# Reading a nanobody interface on a Mesorhizobium RNA-binding protein

The surface this nanobody covered on its target, an RNA-binding protein from Mesorhizobium, was a hydrophobic patch on helices, bordered by polar side chains and a loop. Nobody measured binding here; all structures and outcomes came from computational prediction.

Target sequence: MSLSRCRGVYWPADLNMLQRVFERLCTERRLAKKDRDQRDRLAMEVFQVFDDGTKDEAELLRAISKRRQA

Starting nanobody: EVQLVESGGGLVQPGGSLTLSCAASGFSFSAARLAWYRQAPGKKRELVAGITVSGGTDYMDSVKGRFTISRDNAKNSVYLQMNSLRAEDTAVYYCAAGSLPLGGGFYWGQGTLVTVSS

Backbone model:
């Protein structure tokens, strides 16, 4: 598999992992689908932490769980 | 009811320029990652350019310096400015969006054809 292009080689796989992180954090924070603003902000945070360089699922979960509590 | 509608495709000479637009609805645009993909006849669909929620951009190597992806959250729109077009850029171009609150995955538009020919 070529890894030389845009990050797009990883986008479908990364989205699946980021979706798992997002769903787990929604459960931890008790965010239901009706909590649209909070879910949107969490989704943006998940993408931002990933884009800042944290690519591992477990590291993402730890990093974002700590930020919420702060 | 997610919709992504591309426009701006057409016939252009080599070396020319073209701006593609994609109007989005049915999801929180500002919380989504956006991308342009393309598919030439008989080829697999490939990622051309992507833009993050904070505006960071990335491009496939063959279009760097020639193409620019941008987003306008107020208009729920993503754009692809294509300069210095080459015959190899001939393809159907697809707008795509990834949104975590909608359950992940990319949503696709119908595509707009770009033909680069002298």
């Amino acid at each position: 598999m070529s890894l030389s292009r845009c990050r797009g080689v990883y986008w479908p796989a990364d989205l699946n992992m980021l979706q798992r992180v997002f769903e787990r954090l929604c459960t931890e924070r008790r965010l239901a689908k009706k909590d649209r603003d909070q879910r949107d902000r969490l989704a943006m945070e998940v993408f931002q932490v990933f884009d800042d360089g944290t690519k591992d699922e477990a590291e993402l979960l730890r990093a974002i769980s700590k930020r919420r509590q702060a | 009811e997610v919709q992504l509608v591309e426009s701006g495709g057409g016939l252009v000479q080599p070396g020319g320029s073209l701006t593609l637009s994609c109007a989005a609805s049915g999801f929180s645009f500002s919380a989504a990652r956006l991308a342009w993909y393309r598919q030439a006849p008989g080829k697999k669909r490939e990622l051309v350019a992507g833009i993050t929620v904070s505006g960071g951009t990335d491009y496939m190597d063959s279009v760097k310096g020639r193409f620019t992806i941008s987003r306008d959250n107020a208009k729920n729109s993503v754009y692809l400015q294509m300069n210095s077009l080459r015959a190899e850029d001939t393809a159907v171009y697809y707008c795509a969006a990834g949104s975590l609150p909608l359950g992940g995955g990319f949503y696709w538009g119908q595509g707009t054809l770009v033909t680069v020919s002298s």

Numbering is sequential along each chain and follows no antibody scheme. Residues belong to the binder unless marked as the target's.

## CDR2 and the base of CDR3

The Thr52→Lys, Gly98→Tyr variant was predicted to bind more tightly than the start. Gly98 had only grazed target Leu15 and Phe47, whereas tyrosine packed against both and hydrogen-bonded to target Gln19. Lys52, like threonine, rested against target Asp51. Filling the space at 98 seemed the likelier cause, though neither edit was isolated. Both were carried forward.

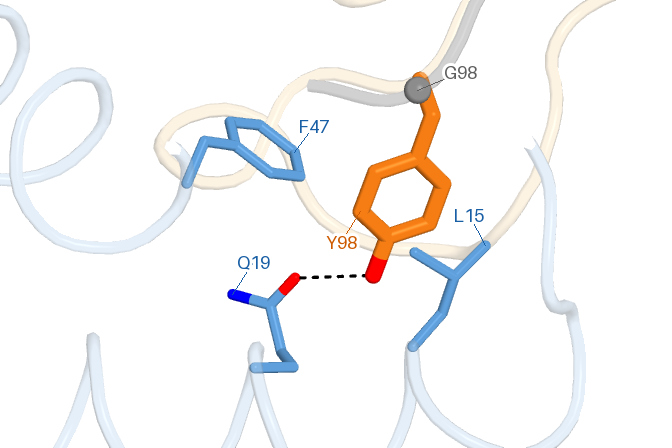
Gly98→Tyr beside target Leu15, Gln19 and Phe47, with the old side chain gray, the new one orange and target residues blue. Dashes in these pictures mark polar contacts in a single prediction; some don't hold up in repeat predictions, and the text doesn't count them.

## CDR1 and the helical patch

Checked in silico, Ser28→Asp with Tyr59→Phe looked like a major downgrade. Ser28 had hydrogen-bonded to target Asp40, while Tyr59 had no stable contact. The variant gave no reliable pose, but repulsion between neighbouring carboxylates was a reasonable suspect.

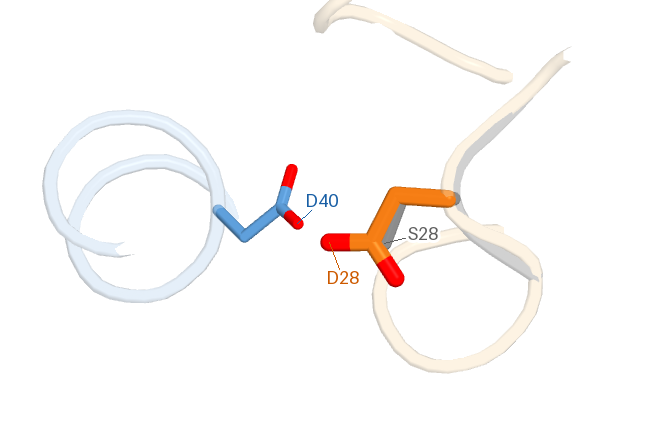
Ser28→Asp near target Asp40, with the variant laid onto the earlier pose.

Our model estimated that Ile51→Leu with Leu100→Tyr greatly diminished binding. Ile51 had only brushed target Tyr10, but Leu100 had nestled among target Leu18, Gln19, Phe22, Ala43, Val46 and Phe47. No convincing pose emerged, perhaps because that largely hydrophobic pocket could not take a bigger, polar-tipped ring.

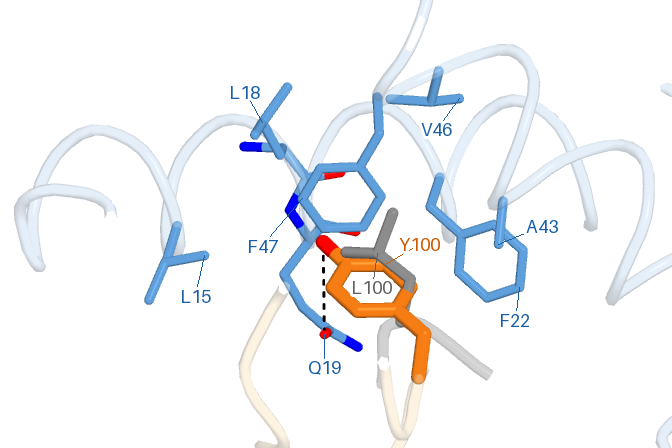
Leu100→Tyr among target residues including Leu18, Phe22, Val46 and Phe47.

The Val53→Leu, Tyr98→Asn variant was predicted to bind less tightly than the running best. Leu53 kept valine's contact with target Phe47 and added target Met44. Asn98 retained target Leu15 but lost target Phe47 and the bond to target Gln19, which probably outweighed any extra packing at 53.

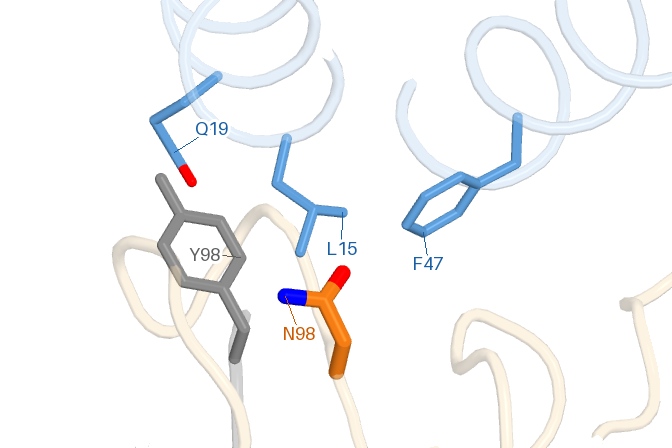
Tyr98→Asn beside target Leu15, Gln19 and Phe47.

## Glycines in CDR3 and CDR2

In silico, Gly103→His looked like a downgrade. Both residues merely skimmed target Gln19, so contacts did not explain it. The pose moved, and the loop may have needed glycine's backbone freedom.

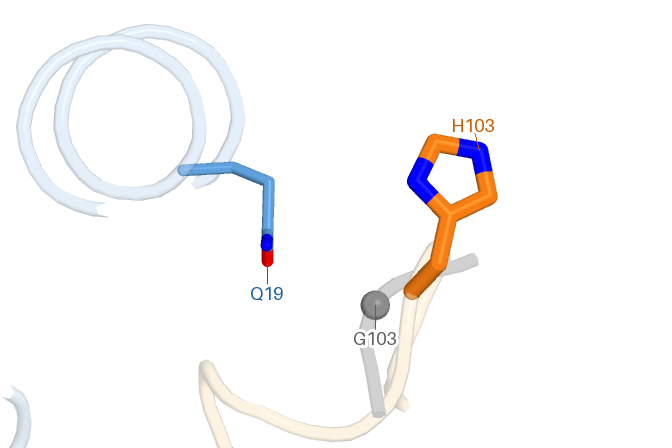
Gly103→His near target Gln19.

Our model estimated that Gly50→Ile left binding about the same. A faint contact with target Tyr10 disappeared and the pose moved, but the added bulk found no steady partner. The edit was not kept.

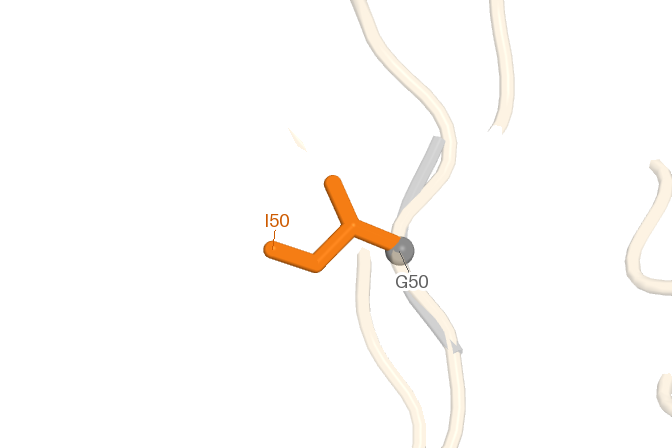
Gly50→Ile, with the old binder laid onto the new pose and no target residue close enough to draw.

## The CDR1 edge and the CDR3 flanks

The Ser28→Thr, Tyr98→Val variant was predicted to bind far less tightly than the running best. In a shifted pose, Thr28 kept the hydrogen bond to target Asp40 and added packing there. Val98 held target Leu15 but no longer reached target Phe47 or Gln19, making the shorter side chain the likelier problem.

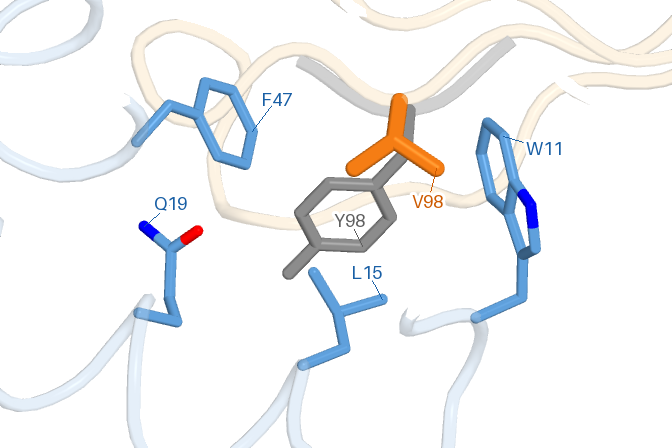
Tyr98→Val with target Trp11, Leu15, Gln19 and Phe47.

Checked computationally, Ser28→Thr with Ile51→Tyr looked like an upgrade. Threonine, which adds a methyl while keeping serine's hydroxyl, again bonded to and packed against target Asp40. Tyr51 lost isoleucine's light touch on target Tyr10. As the binder repositioned, Ser54 settled against target Asp51 and Arg33 lost its salt bridge to that residue. The credit could not be divided, and both edits joined the running best.

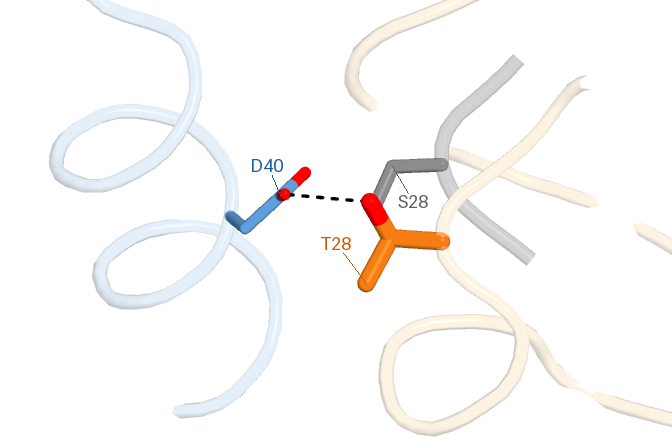
Ser28→Thr beside target Asp40.

Our model estimated that Tyr98→Val with Gly105→Arg diminished binding. Valine kept target Leu15 but could not replace tyrosine's bond to target Gln19, a plausible cause, and position 105 had no stable contact either way. The altered pose regained the Arg33 salt bridge and a Gly104 backbone bond to target Gln19. It lost Ser54's packing and the Pro101 backbone bond to target Arg39.

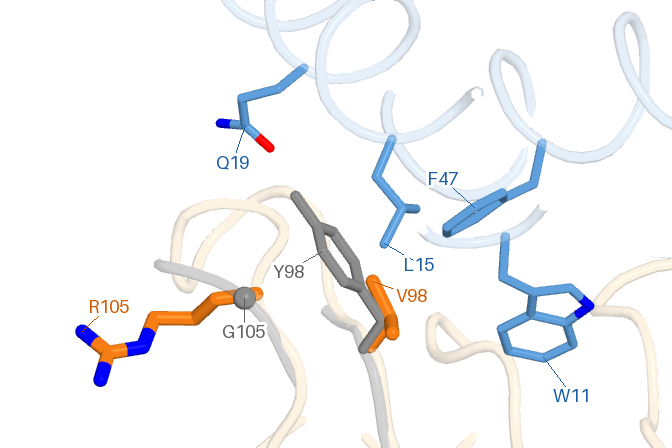
Tyr98→Val and Gly105→Arg with target Trp11, Leu15, Gln19 and Phe47.

## CDR2 around target Asp51

The Lys52→Arg, Pro101→Leu variant was predicted to bind much less tightly than the running best. Arg52 went beyond lysine's packing, forming a salt bridge with target Asp51 and a bond to the target Gly8 backbone. Leu101 kept target Phe22 and Ala43 and added packing on target Arg39 and Asp40, but the backbone bond to target Arg39 vanished and the pose shifted. Proline's rigidity may have mattered more than the added contacts.

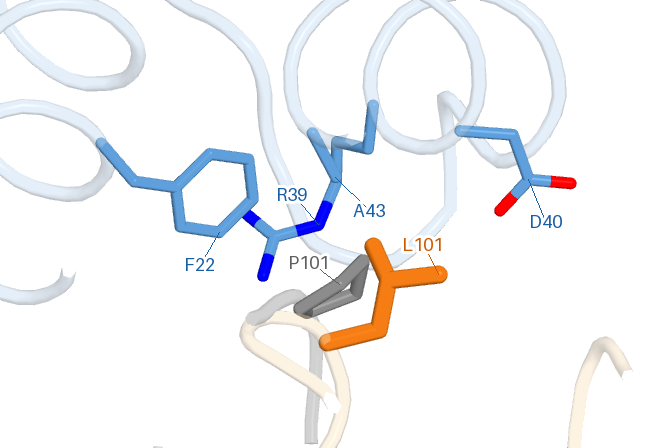
Pro101→Leu among target Phe22, Arg39, Asp40 and Ala43.

In silico, Val53→Thr with Gly105→Met looked like a steep downgrade. Valine had packed against target Met44 and Phe47, whereas the similarly sized but polar threonine only grazed target Asp51. Position 105, previously free, just brushed target Cys6. The shifted binder regained the Arg33 salt bridge and bonded Tyr37 to the target Tyr10 backbone, but Ser54 let go of target Asp51. Losing hydrophobic packing at 53 probably contributed.

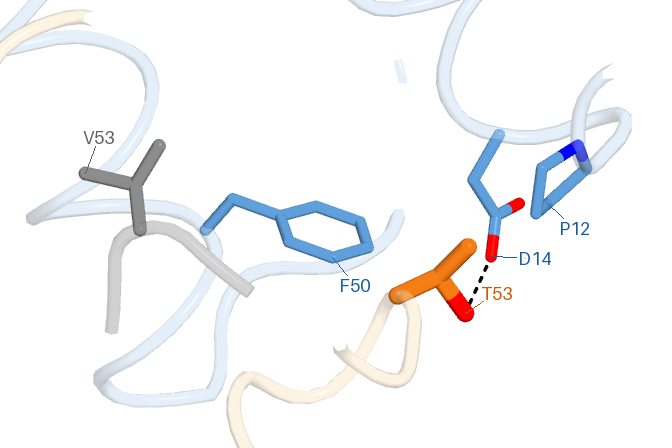
Val53→Thr with target Pro12, Asp14 and Phe50, the old binder laid onto the new pose.

Our model estimated that Lys52→Leu with Ser54→Gly sharply diminished binding. Both original residues had packed against target Asp51, and serine had hydrogen-bonded to it. After the pose shifted, Leu52 had no steady partner and Gly54 only skimmed target Gln48. Neither offered a polar side chain to the carboxylate, and the returning Arg33 salt bridge apparently could not compensate.

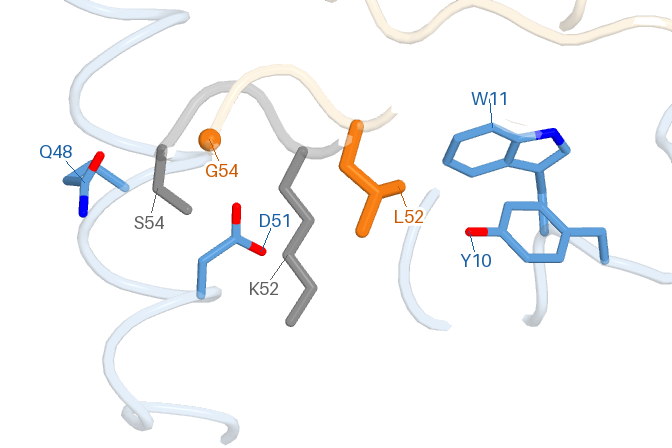
Lys52→Leu and Ser54→Gly with target Tyr10, Trp11, Gln48 and Asp51.

## Around target Gln19 and Asp40

The variant with Tyr98→Val alone was predicted to bind far less tightly than the running best. Tyrosine had contacted target Leu15 and bonded to target Gln19, and without it no dependable pose formed. This isolated valine as harmful, probably through its short reach. Why the drop had been milder alongside Gly105→Arg remained unclear.

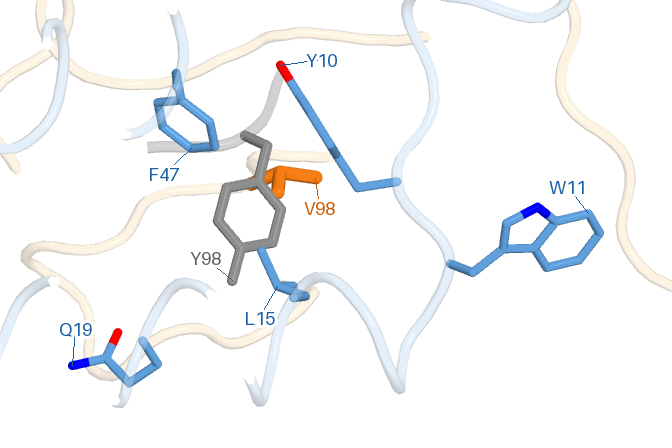
Tyr98→Val near target residues including Leu15, Gln19 and Phe47.

Checked in silico, Tyr98→Phe with Gly104→Ala looked like a large downgrade. Phe98 packed against target Leu15, Gln19 and Phe47 but lacked the hydrogen-bonding hydroxyl. Ala104 grazed target Gln19, where glycine had made no steady contact. Elsewhere, Thr28 lost target Asp40 and Ala31 lost target Met44. The missing hydroxyl, a stiffer loop or both could have been responsible.

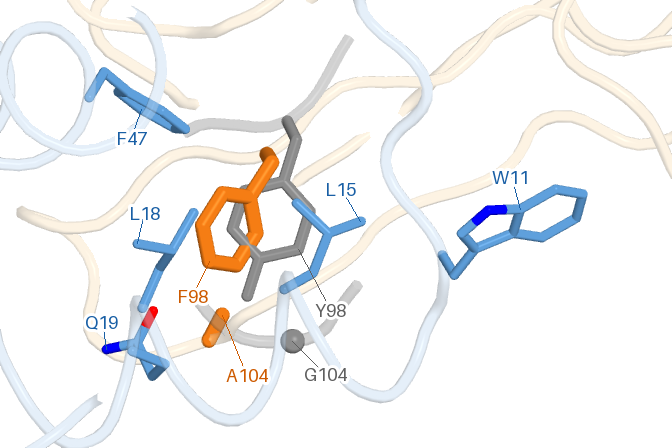
Tyr98→Phe and Gly104→Ala near target residues including Leu15, Gln19 and Phe47.

Our model estimated that Thr28→Tyr with Gly103→His severely diminished binding. No trustworthy pose remained. Tyrosine may have been too long to reproduce threonine's hydrogen bond to target Asp40, and the histidine near target Gln19 had already fared poorly alone.

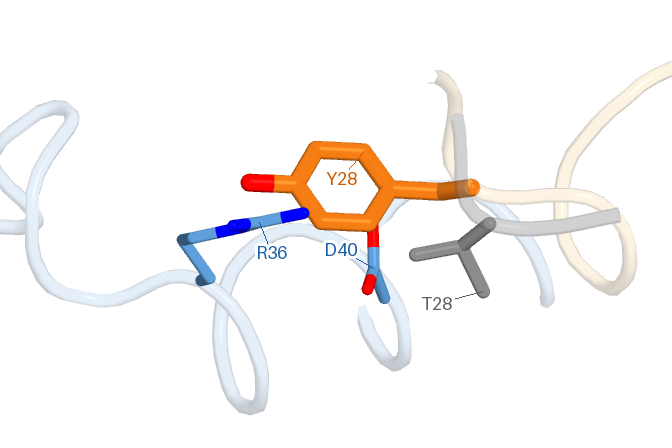
Thr28→Tyr near target Arg36 and Asp40, with the variant laid onto the earlier pose.

## Between the target's loop and helices

The Arg33→Phe variant was predicted to bind more tightly than the running best. Arginine, by then without its salt bridge, had only brushed target Phe47. Phenylalanine packed against target Val9, Tyr10 and Phe47, suggesting that this nonpolar corner preferred a ring to a charge. Lys52 lost its packing against target Asp51, but the edit was carried forward.

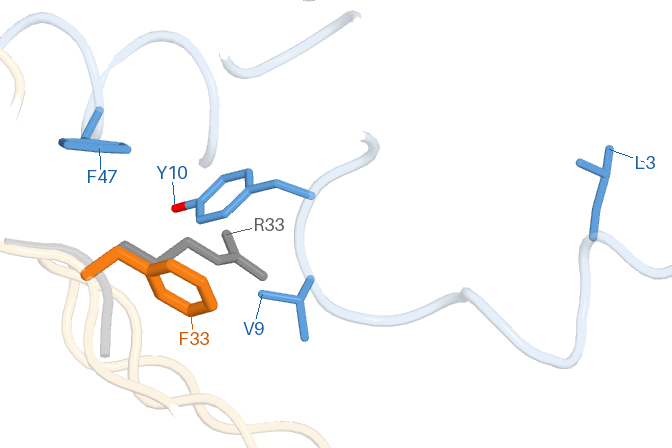
Arg33→Phe with target Leu3, Val9, Tyr10 and Phe47.

In silico, Ser99→Arg with Gly103→Lys looked like a heavy downgrade. Both positions lost their faint contact with target Gln19. The pose moved, bringing Lys52 onto target Val9 and Tyr98 onto target Phe47, which Phe33 left. The backbone bonds from Leu100 to target Gln19 and Pro101 to target Arg39 also broke, so the long, positive side chains may have distorted CDR3.

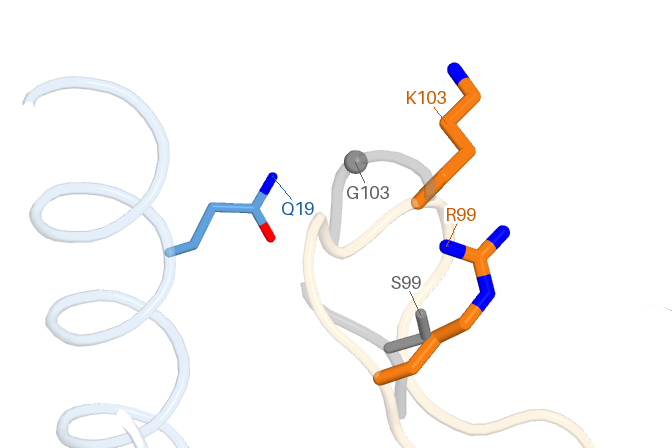
Ser99→Arg and Gly103→Lys near target Gln19.

## The whole interface

The overall best design carried Ser28→Thr, Arg33→Phe, Ile51→Tyr, Thr52→Lys and Gly98→Tyr. It was predicted to bind far better than the start, with a confidently modelled interface.

Final sequence: EVQLVESGGGLVQPGGSLTLSCAASGFTFSAAFLAWYRQAPGKKRELVAGYKVSGGTDYMDSVKGRFTISRDNAKNSVYLQMNSLRAEDTAVYYCAAYSLPLGGGFYWGQGTLVTVSS

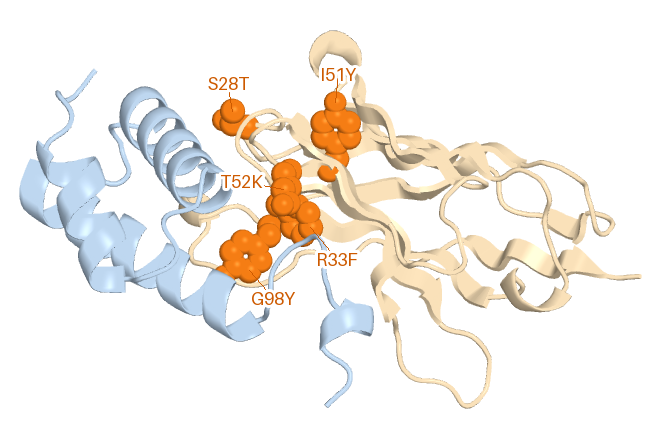
The final complex, with the target pale blue, the binder pale orange and side chains that differ from the start as orange spheres.

The predictions favored a hydrophobic centre: Leu100 in the helical pocket, Pro101 beside it, Val53 on target Met44 and Phe47, and Phe33 spanning the target's loop and Phe47. At 98 they favored tyrosine, although its bond to target Gln19 was absent from the final model, which retained only its packing against target Leu15.

At the acidic rim, they favored small hydroxyl side chains, with Thr28 facing target Asp40 and Ser54 facing target Asp51. Lys52 and Tyr51 belonged to the best combination but were never tested alone.

The clearest things to avoid were valine at 98 and histidine at 103. Paired edits also argued against an acid or large ring at 28, polarity at 53, extra bulk at 100, loss of Pro101 or Gly104, and added positive charge in CDR3. Gaining a salt bridge to target Asp51 was never enough to improve predicted binding.